Edits to a minibinder against the BTB POZ domain-containing protein KCTD21

An isoleucine in a target loop, directly beside an aspartate, marked one end of the binding site, placing a hydrophobic side chain next to a negative charge. The target was KCTD21 from Brachionus plicatilis, possibly a single domain of it, and the binder was an 80-residue helical miniprotein. All statements about binding were drawn from computed structures, and neither structures nor outcomes were measured.

Target sequence: MENENKKIDETGKSLTKIKESFEDKIEIIYRATTDGFSAQNFHSKCDHAKKTLTIIETTDNYIFGGYTEQSWDGNCVYKDDPNAFIFSIDNNIKGTIEPTSCEEAFYCYPIYGPTFGAGHDIHISNNSNSSNHSYSQNHSYQTSLSLTGSRKFNTFEIEVFSLI

Starting binder: DDDDDDDDDDDRRRRRRRRALRWLRYAGRLKEILGDAAGLSESAFAAIFFDMFQSRAGRFDRSGQRPIVRFLLQLAEARR

At the start, the binder's first helix lay against that pair, Ile89 and Asp90. Its second helix covered target strand residues Ile26, Leu53, Ile55 and Phe161, and its third met the target helix bearing Leu15 and Ile18. Below, edited residues belong to the binder and their contact partners to the target.

1. The first round put asparagine in place of Arg29, histidine in place of Ser41 and tyrosine in place of Arg62, and predicted affinity decreased. In the first helix, Asn29 retained arginine's hydrogen bond to the Ile89 backbone but not the one to the Asp90 backbone. In the following loop, His41 lost serine's hydrogen bond to Asp24, while Tyr62 had no stable partner. Despite some gains elsewhere, binder Arg59 also lost its salt bridge to Glu57. The lost polar contacts may explain the decline, but no single edit could be blamed.

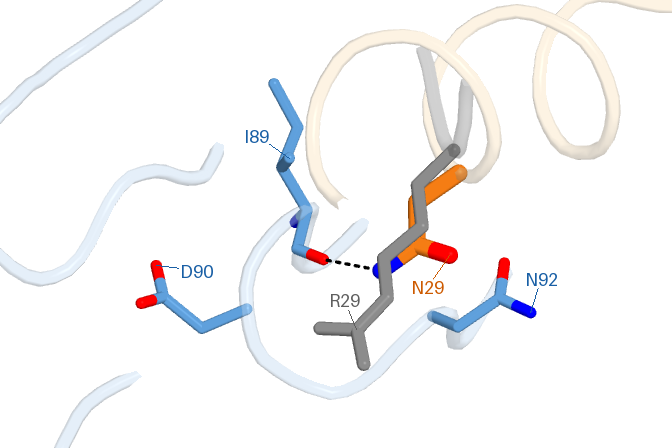
Asparagine in place of Arg29 near Ile89, Asp90 and Asn92, with the old side chain gray, the new one orange and target residues blue. Only one of the repeated predictions is pictured each time, with dashes for its possible hydrogen bonds; the text follows the consensus of the predictions, so the two can differ.

2. With arginine in place of both Tyr26 and Gln65, predicted binding was stronger. Tyr26, in the first helix, had rested on Ile63 and Ile89 and hydrogen-bonded to Asp90. Arg26 preserved that packing, formed a salt bridge with Asp90 and hydrogen-bonded to the Asn61 backbone. Arg65, in the third helix, only grazed Asp9. A long aliphatic stem with a positive tip plausibly suited the mixed surface around position 26, although the edits were not separated. Both were carried forward.

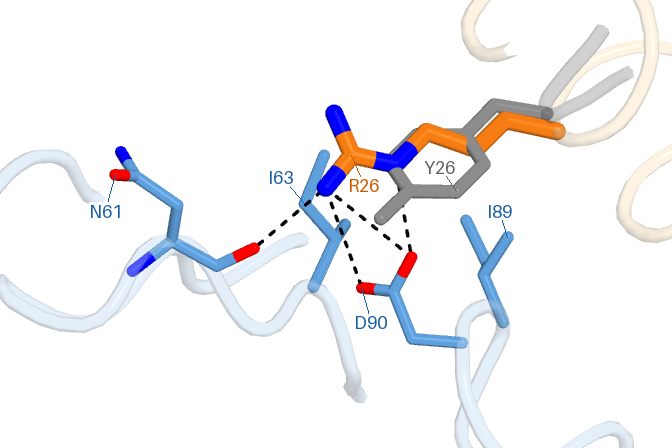
Arginine in place of Tyr26, with target Asn61, Ile63, Ile89 and Asp90.

3. Histidine in place of Arg70 left predicted affinity essentially unchanged. Neither side chain made lasting contact with the target from this third-helix position, which probably explains the indifference. Arg70 stayed.

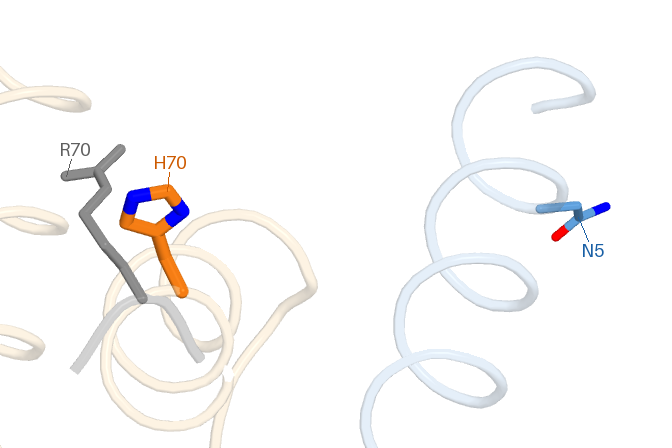
Histidine in place of Arg70, with target Asn5.

4. Tyrosine in place of Ala38 scored about level with the best design so far. Both residues leaned on Tyr67 from the loop after the first helix, so the larger ring found no new partner. Small gains and losses elsewhere may have cancelled, and the edit was dropped.

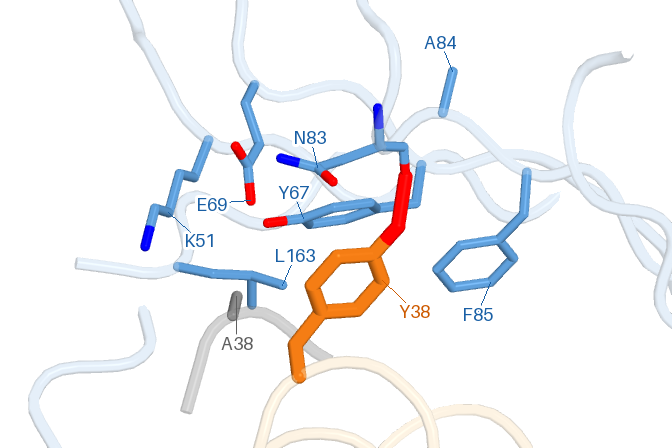
Tyrosine in place of Ala38, with target residues including Tyr67, Phe85 and Leu163.

5. Tyrosine in place of Phe50, alanine in place of Phe53 and lysine in place of Gln54, all in the second helix, were together expected to reduce affinity. Tyr50 lay against Leu15 and Lys19 as phenylalanine had. Ala53 no longer reached Leu15, and Lys54 gave up glutamine's faint contact with Leu15 and Thr16. Reduced cover of the hydrophobic Leu15 was a possible cause, though it was not tested alone. None was kept.

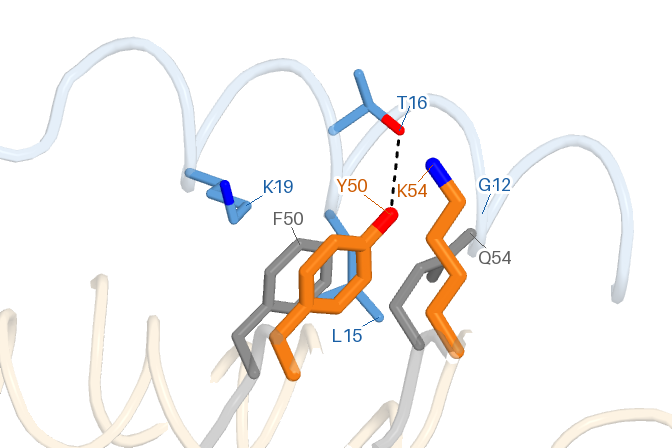
Tyrosine in place of Phe50 and lysine in place of Gln54, with target Leu15, Thr16 and Lys19.

6. Tyrosine in place of Arg29 scored far below the best design so far. Arginine had hydrogen-bonded to the backbone of Ile89 and Asp90 and packed against Ile89 and Asn92. The variant could not be placed on the target with confidence, so its contacts were unknown. A bulky, rigid ring may have fitted this loop poorly, and it was discarded.

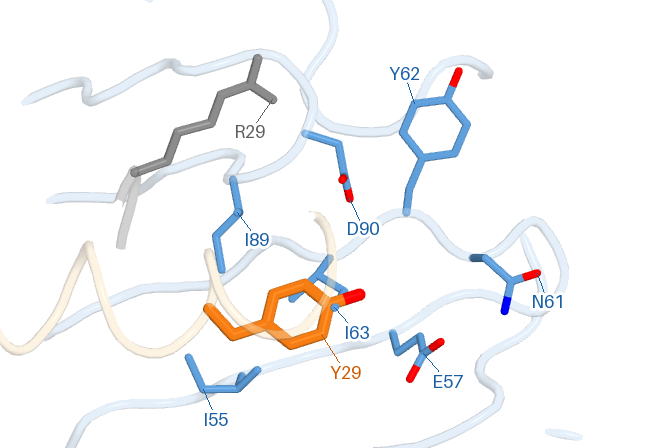
Tyrosine in place of Arg29, laid onto the earlier design's pose near target Ile63, Ile89 and Asp90.

7. Predicted affinity increased with serine in place of Ala47. In the second helix, alanine had touched Phe22 and Ile26. Serine stayed against Phe22, met Lys25 and hydrogen-bonded to the Ile26 backbone. A hydroxyl could satisfy a main-chain polar group while adding little bulk, which probably accounted for the gain. Ser47 was carried forward.

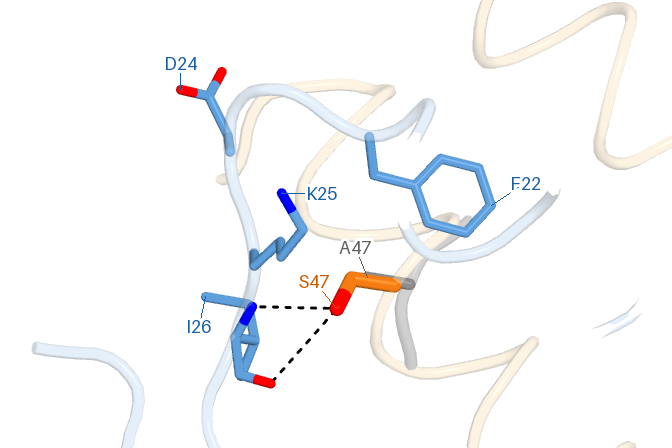
Serine in place of Ala47, with target Phe22, Asp24, Lys25 and Ile26.

8. This round combined asparagine in place of Arg29, leucine in place of Phe49 and alanine in place of Ser55, and predicted binding became stronger. Asn29 again held the Ile89 backbone bond and the packing on Ile89 and Asn92, without the bond to Asp90. In the second helix, position 49 remained clear of the target and position 55 still only brushed Arg31 and Glu159. Binder Trp23 left Ile63, but binder Leu30, Glu32 and Ala37 gained contacts with Phe87, Asn92 and Tyr67, respectively, suggesting a small repositioning. Because Asn29 had also appeared in round 1, its effect seemed to depend on context, or the other edits decided both outcomes. All three were carried forward.

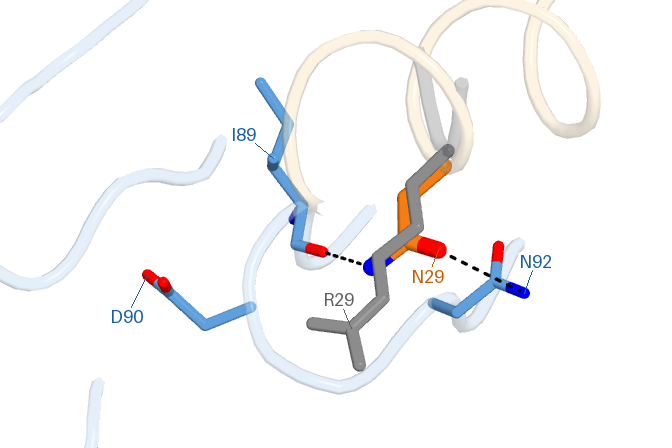
Asparagine in place of Arg29, with target Ile89, Asp90 and Asn92.

9. Glycine in place of Leu34 and glutamine in place of Arg56 sharply decreased predicted affinity. Leu34 had packed from the first helix against Leu53 and Phe85. Arg56, in the second, had formed salt bridges with Glu57 and Glu159, despite the nearby positive charge of Arg31. No reliable binding pose emerged. Glycine removes a hydrophobic side chain and tends to loosen helices, while glutamine lacks the charge, so either could have been responsible. Both were rejected.

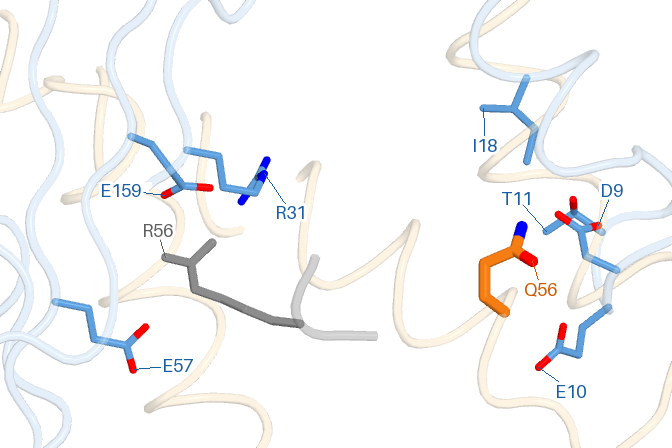
Glutamine in place of Arg56, laid onto the earlier design's pose near target Arg31, Glu57 and Glu159.

10. Glutamate in place of Gln54 made no clear difference to predicted binding. Glutamine had no consistent partner in this design, and glutamate merely skimmed Thr16, suggesting a peripheral position. Gln54 remained.

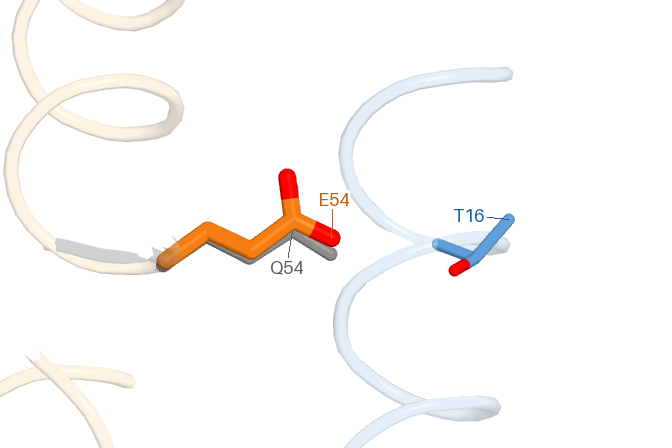
Glutamate in place of Gln54, with target Thr16.

11. With aspartate in place of Arg79, predicted affinity held steady. Near the binder's C terminus, arginine had by then no stable contact, and aspartate came close to the similarly charged Asp24. A mobile, exposed tail may have softened the repulsion. The edit was not adopted.

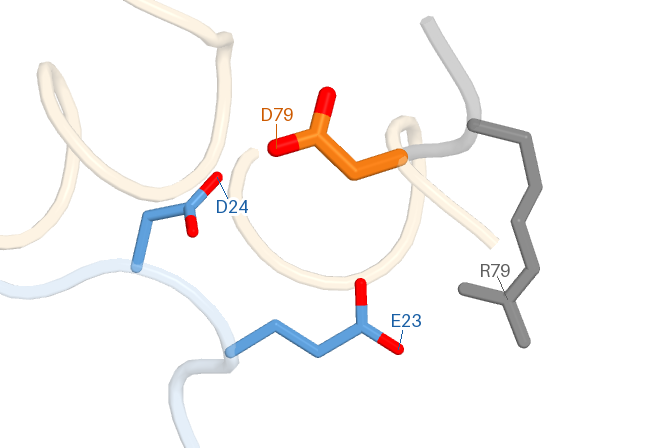
Aspartate in place of Arg79, with target Glu23 and Asp24.

12. Valine in place of Arg26 and lysine in place of Leu34 gave much weaker predicted binding. The modelled complex was too uncertain to read contacts from. Short, neutral valine could not have reproduced arginine's bonds to Asp90 and Asn61, and lysine would have brought a charge to hydrophobic Leu53 and Phe85. As in round 9, position 34 did not change alone, so its importance remained an inference. Neither edit was kept.

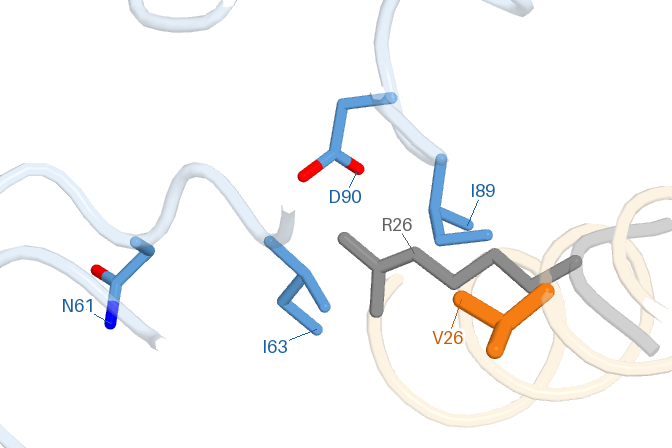
Valine in place of Arg26, laid onto the earlier design's pose near target Asn61, Ile63, Ile89 and Asp90.

13. Serine in place of Ala76 was expected neither to enhance nor to reduce affinity. Both residues sat against Phe22 from the third helix. Unlike that of Ser47, this hydroxyl gained no hydrogen bond to the target, which may be why it added nothing. Ala76 stayed.

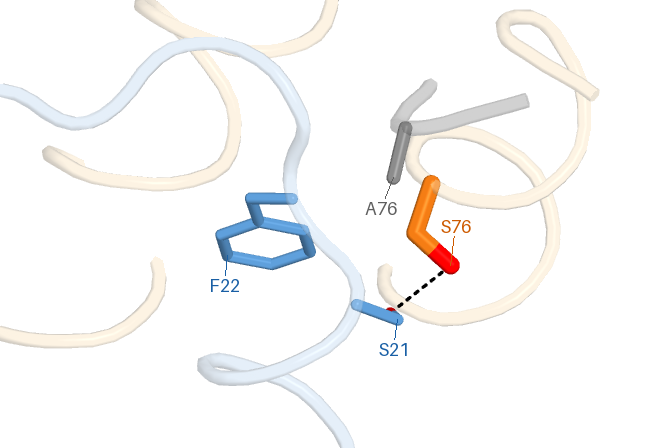
Serine in place of Ala76, with target Ser21 and Phe22.

14. Alanine in place of Arg66 scored about the same as the best design so far. Arginine had not engaged the target steadily, whereas alanine touched Ile8. This small contact from the third helix apparently mattered little, and the edit was set aside.

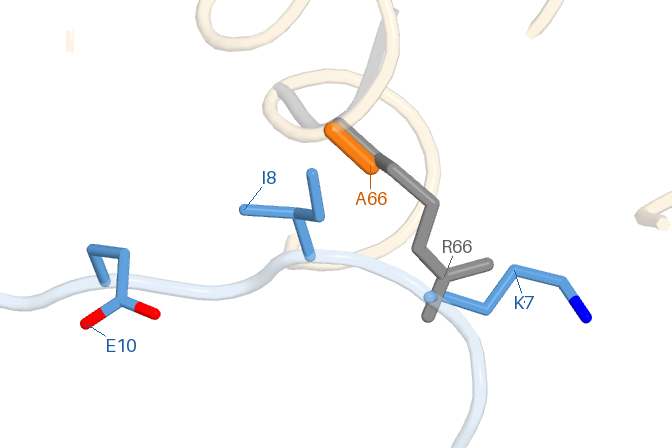
Alanine in place of Arg66, with target Lys7, Ile8 and Glu10.

15. Predicted binding was weaker with threonine in place of Asp51 and phenylalanine in place of Met52, both in the second helix. Thr51 kept its contacts with Arg31 and Phe161 and added Ile28, but aspartate's salt bridge to Lys19 became a hydrogen bond. Phe52 stayed on Ile55 and exchanged Phe161 for Ile63, and several binder residues from Ile33 to Leu40 lost contacts. The missing charge, the stiffer ring or both may have been the cause. Neither was retained.

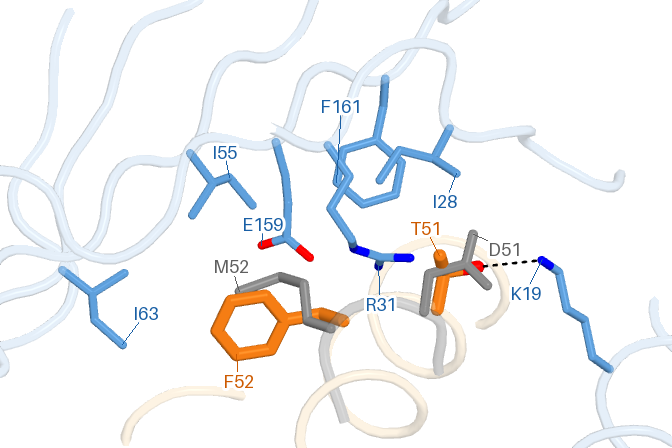
Threonine in place of Asp51 and phenylalanine in place of Met52, with target residues including Lys19, Ile55, Ile63 and Phe161.

The best design overall came from round 8 and carried Arg26, Asn29, Ser47, Leu49, Ala55 and Arg65. It scored far above the starting design, and its interface was predicted with confidence.

Final binder: DDDDDDDDDDDRRRRRRRRALRWLRRAGNLKEILGDAAGLSESAFASILFDMFQARAGRFDRSGRRPIVRFLLQLAEARR

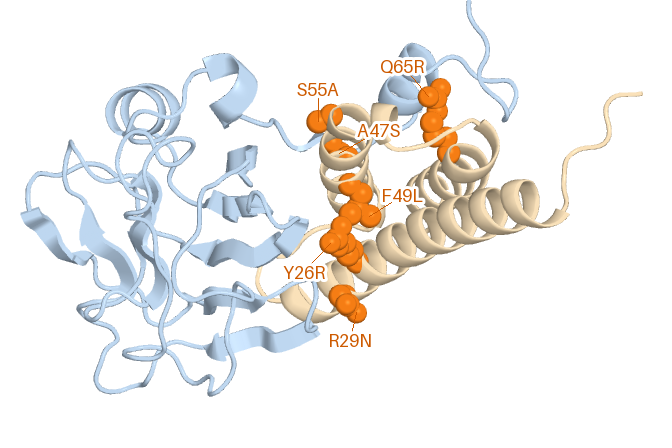
The final complex, with the target pale blue, the binder pale orange and side chains that differ from the start shown as orange spheres.

The predictions favored a hydrophobic center bordered by matched polar groups. Binder Leu30, Ile33, Leu34, Ile48 and Met52 covered the target's strands, including Leu53, Ile55, Phe85, Phe87 and Phe161, while binder Phe50 lay against Leu15, Ile18 and Phe22. Around these, the favored design had arginine at 26 for Asp90, arginines at 56 and 59 for Glu57 and its acidic surroundings, and aspartate at 51 for Lys19. Small polar side chains suited position 41, facing Asp24, and positions 29 and 47, facing the target backbone.

The clearest single edit to avoid was tyrosine at 29. On the evidence of combined edits only, the predictions also disfavored glycine or lysine at 34, loss of charge at 26, 51 or 56, phenylalanine at 52 and loss of the ring at 53. The single edits tried at 38, 54, 66, 70, 76 and 79 made little predicted difference.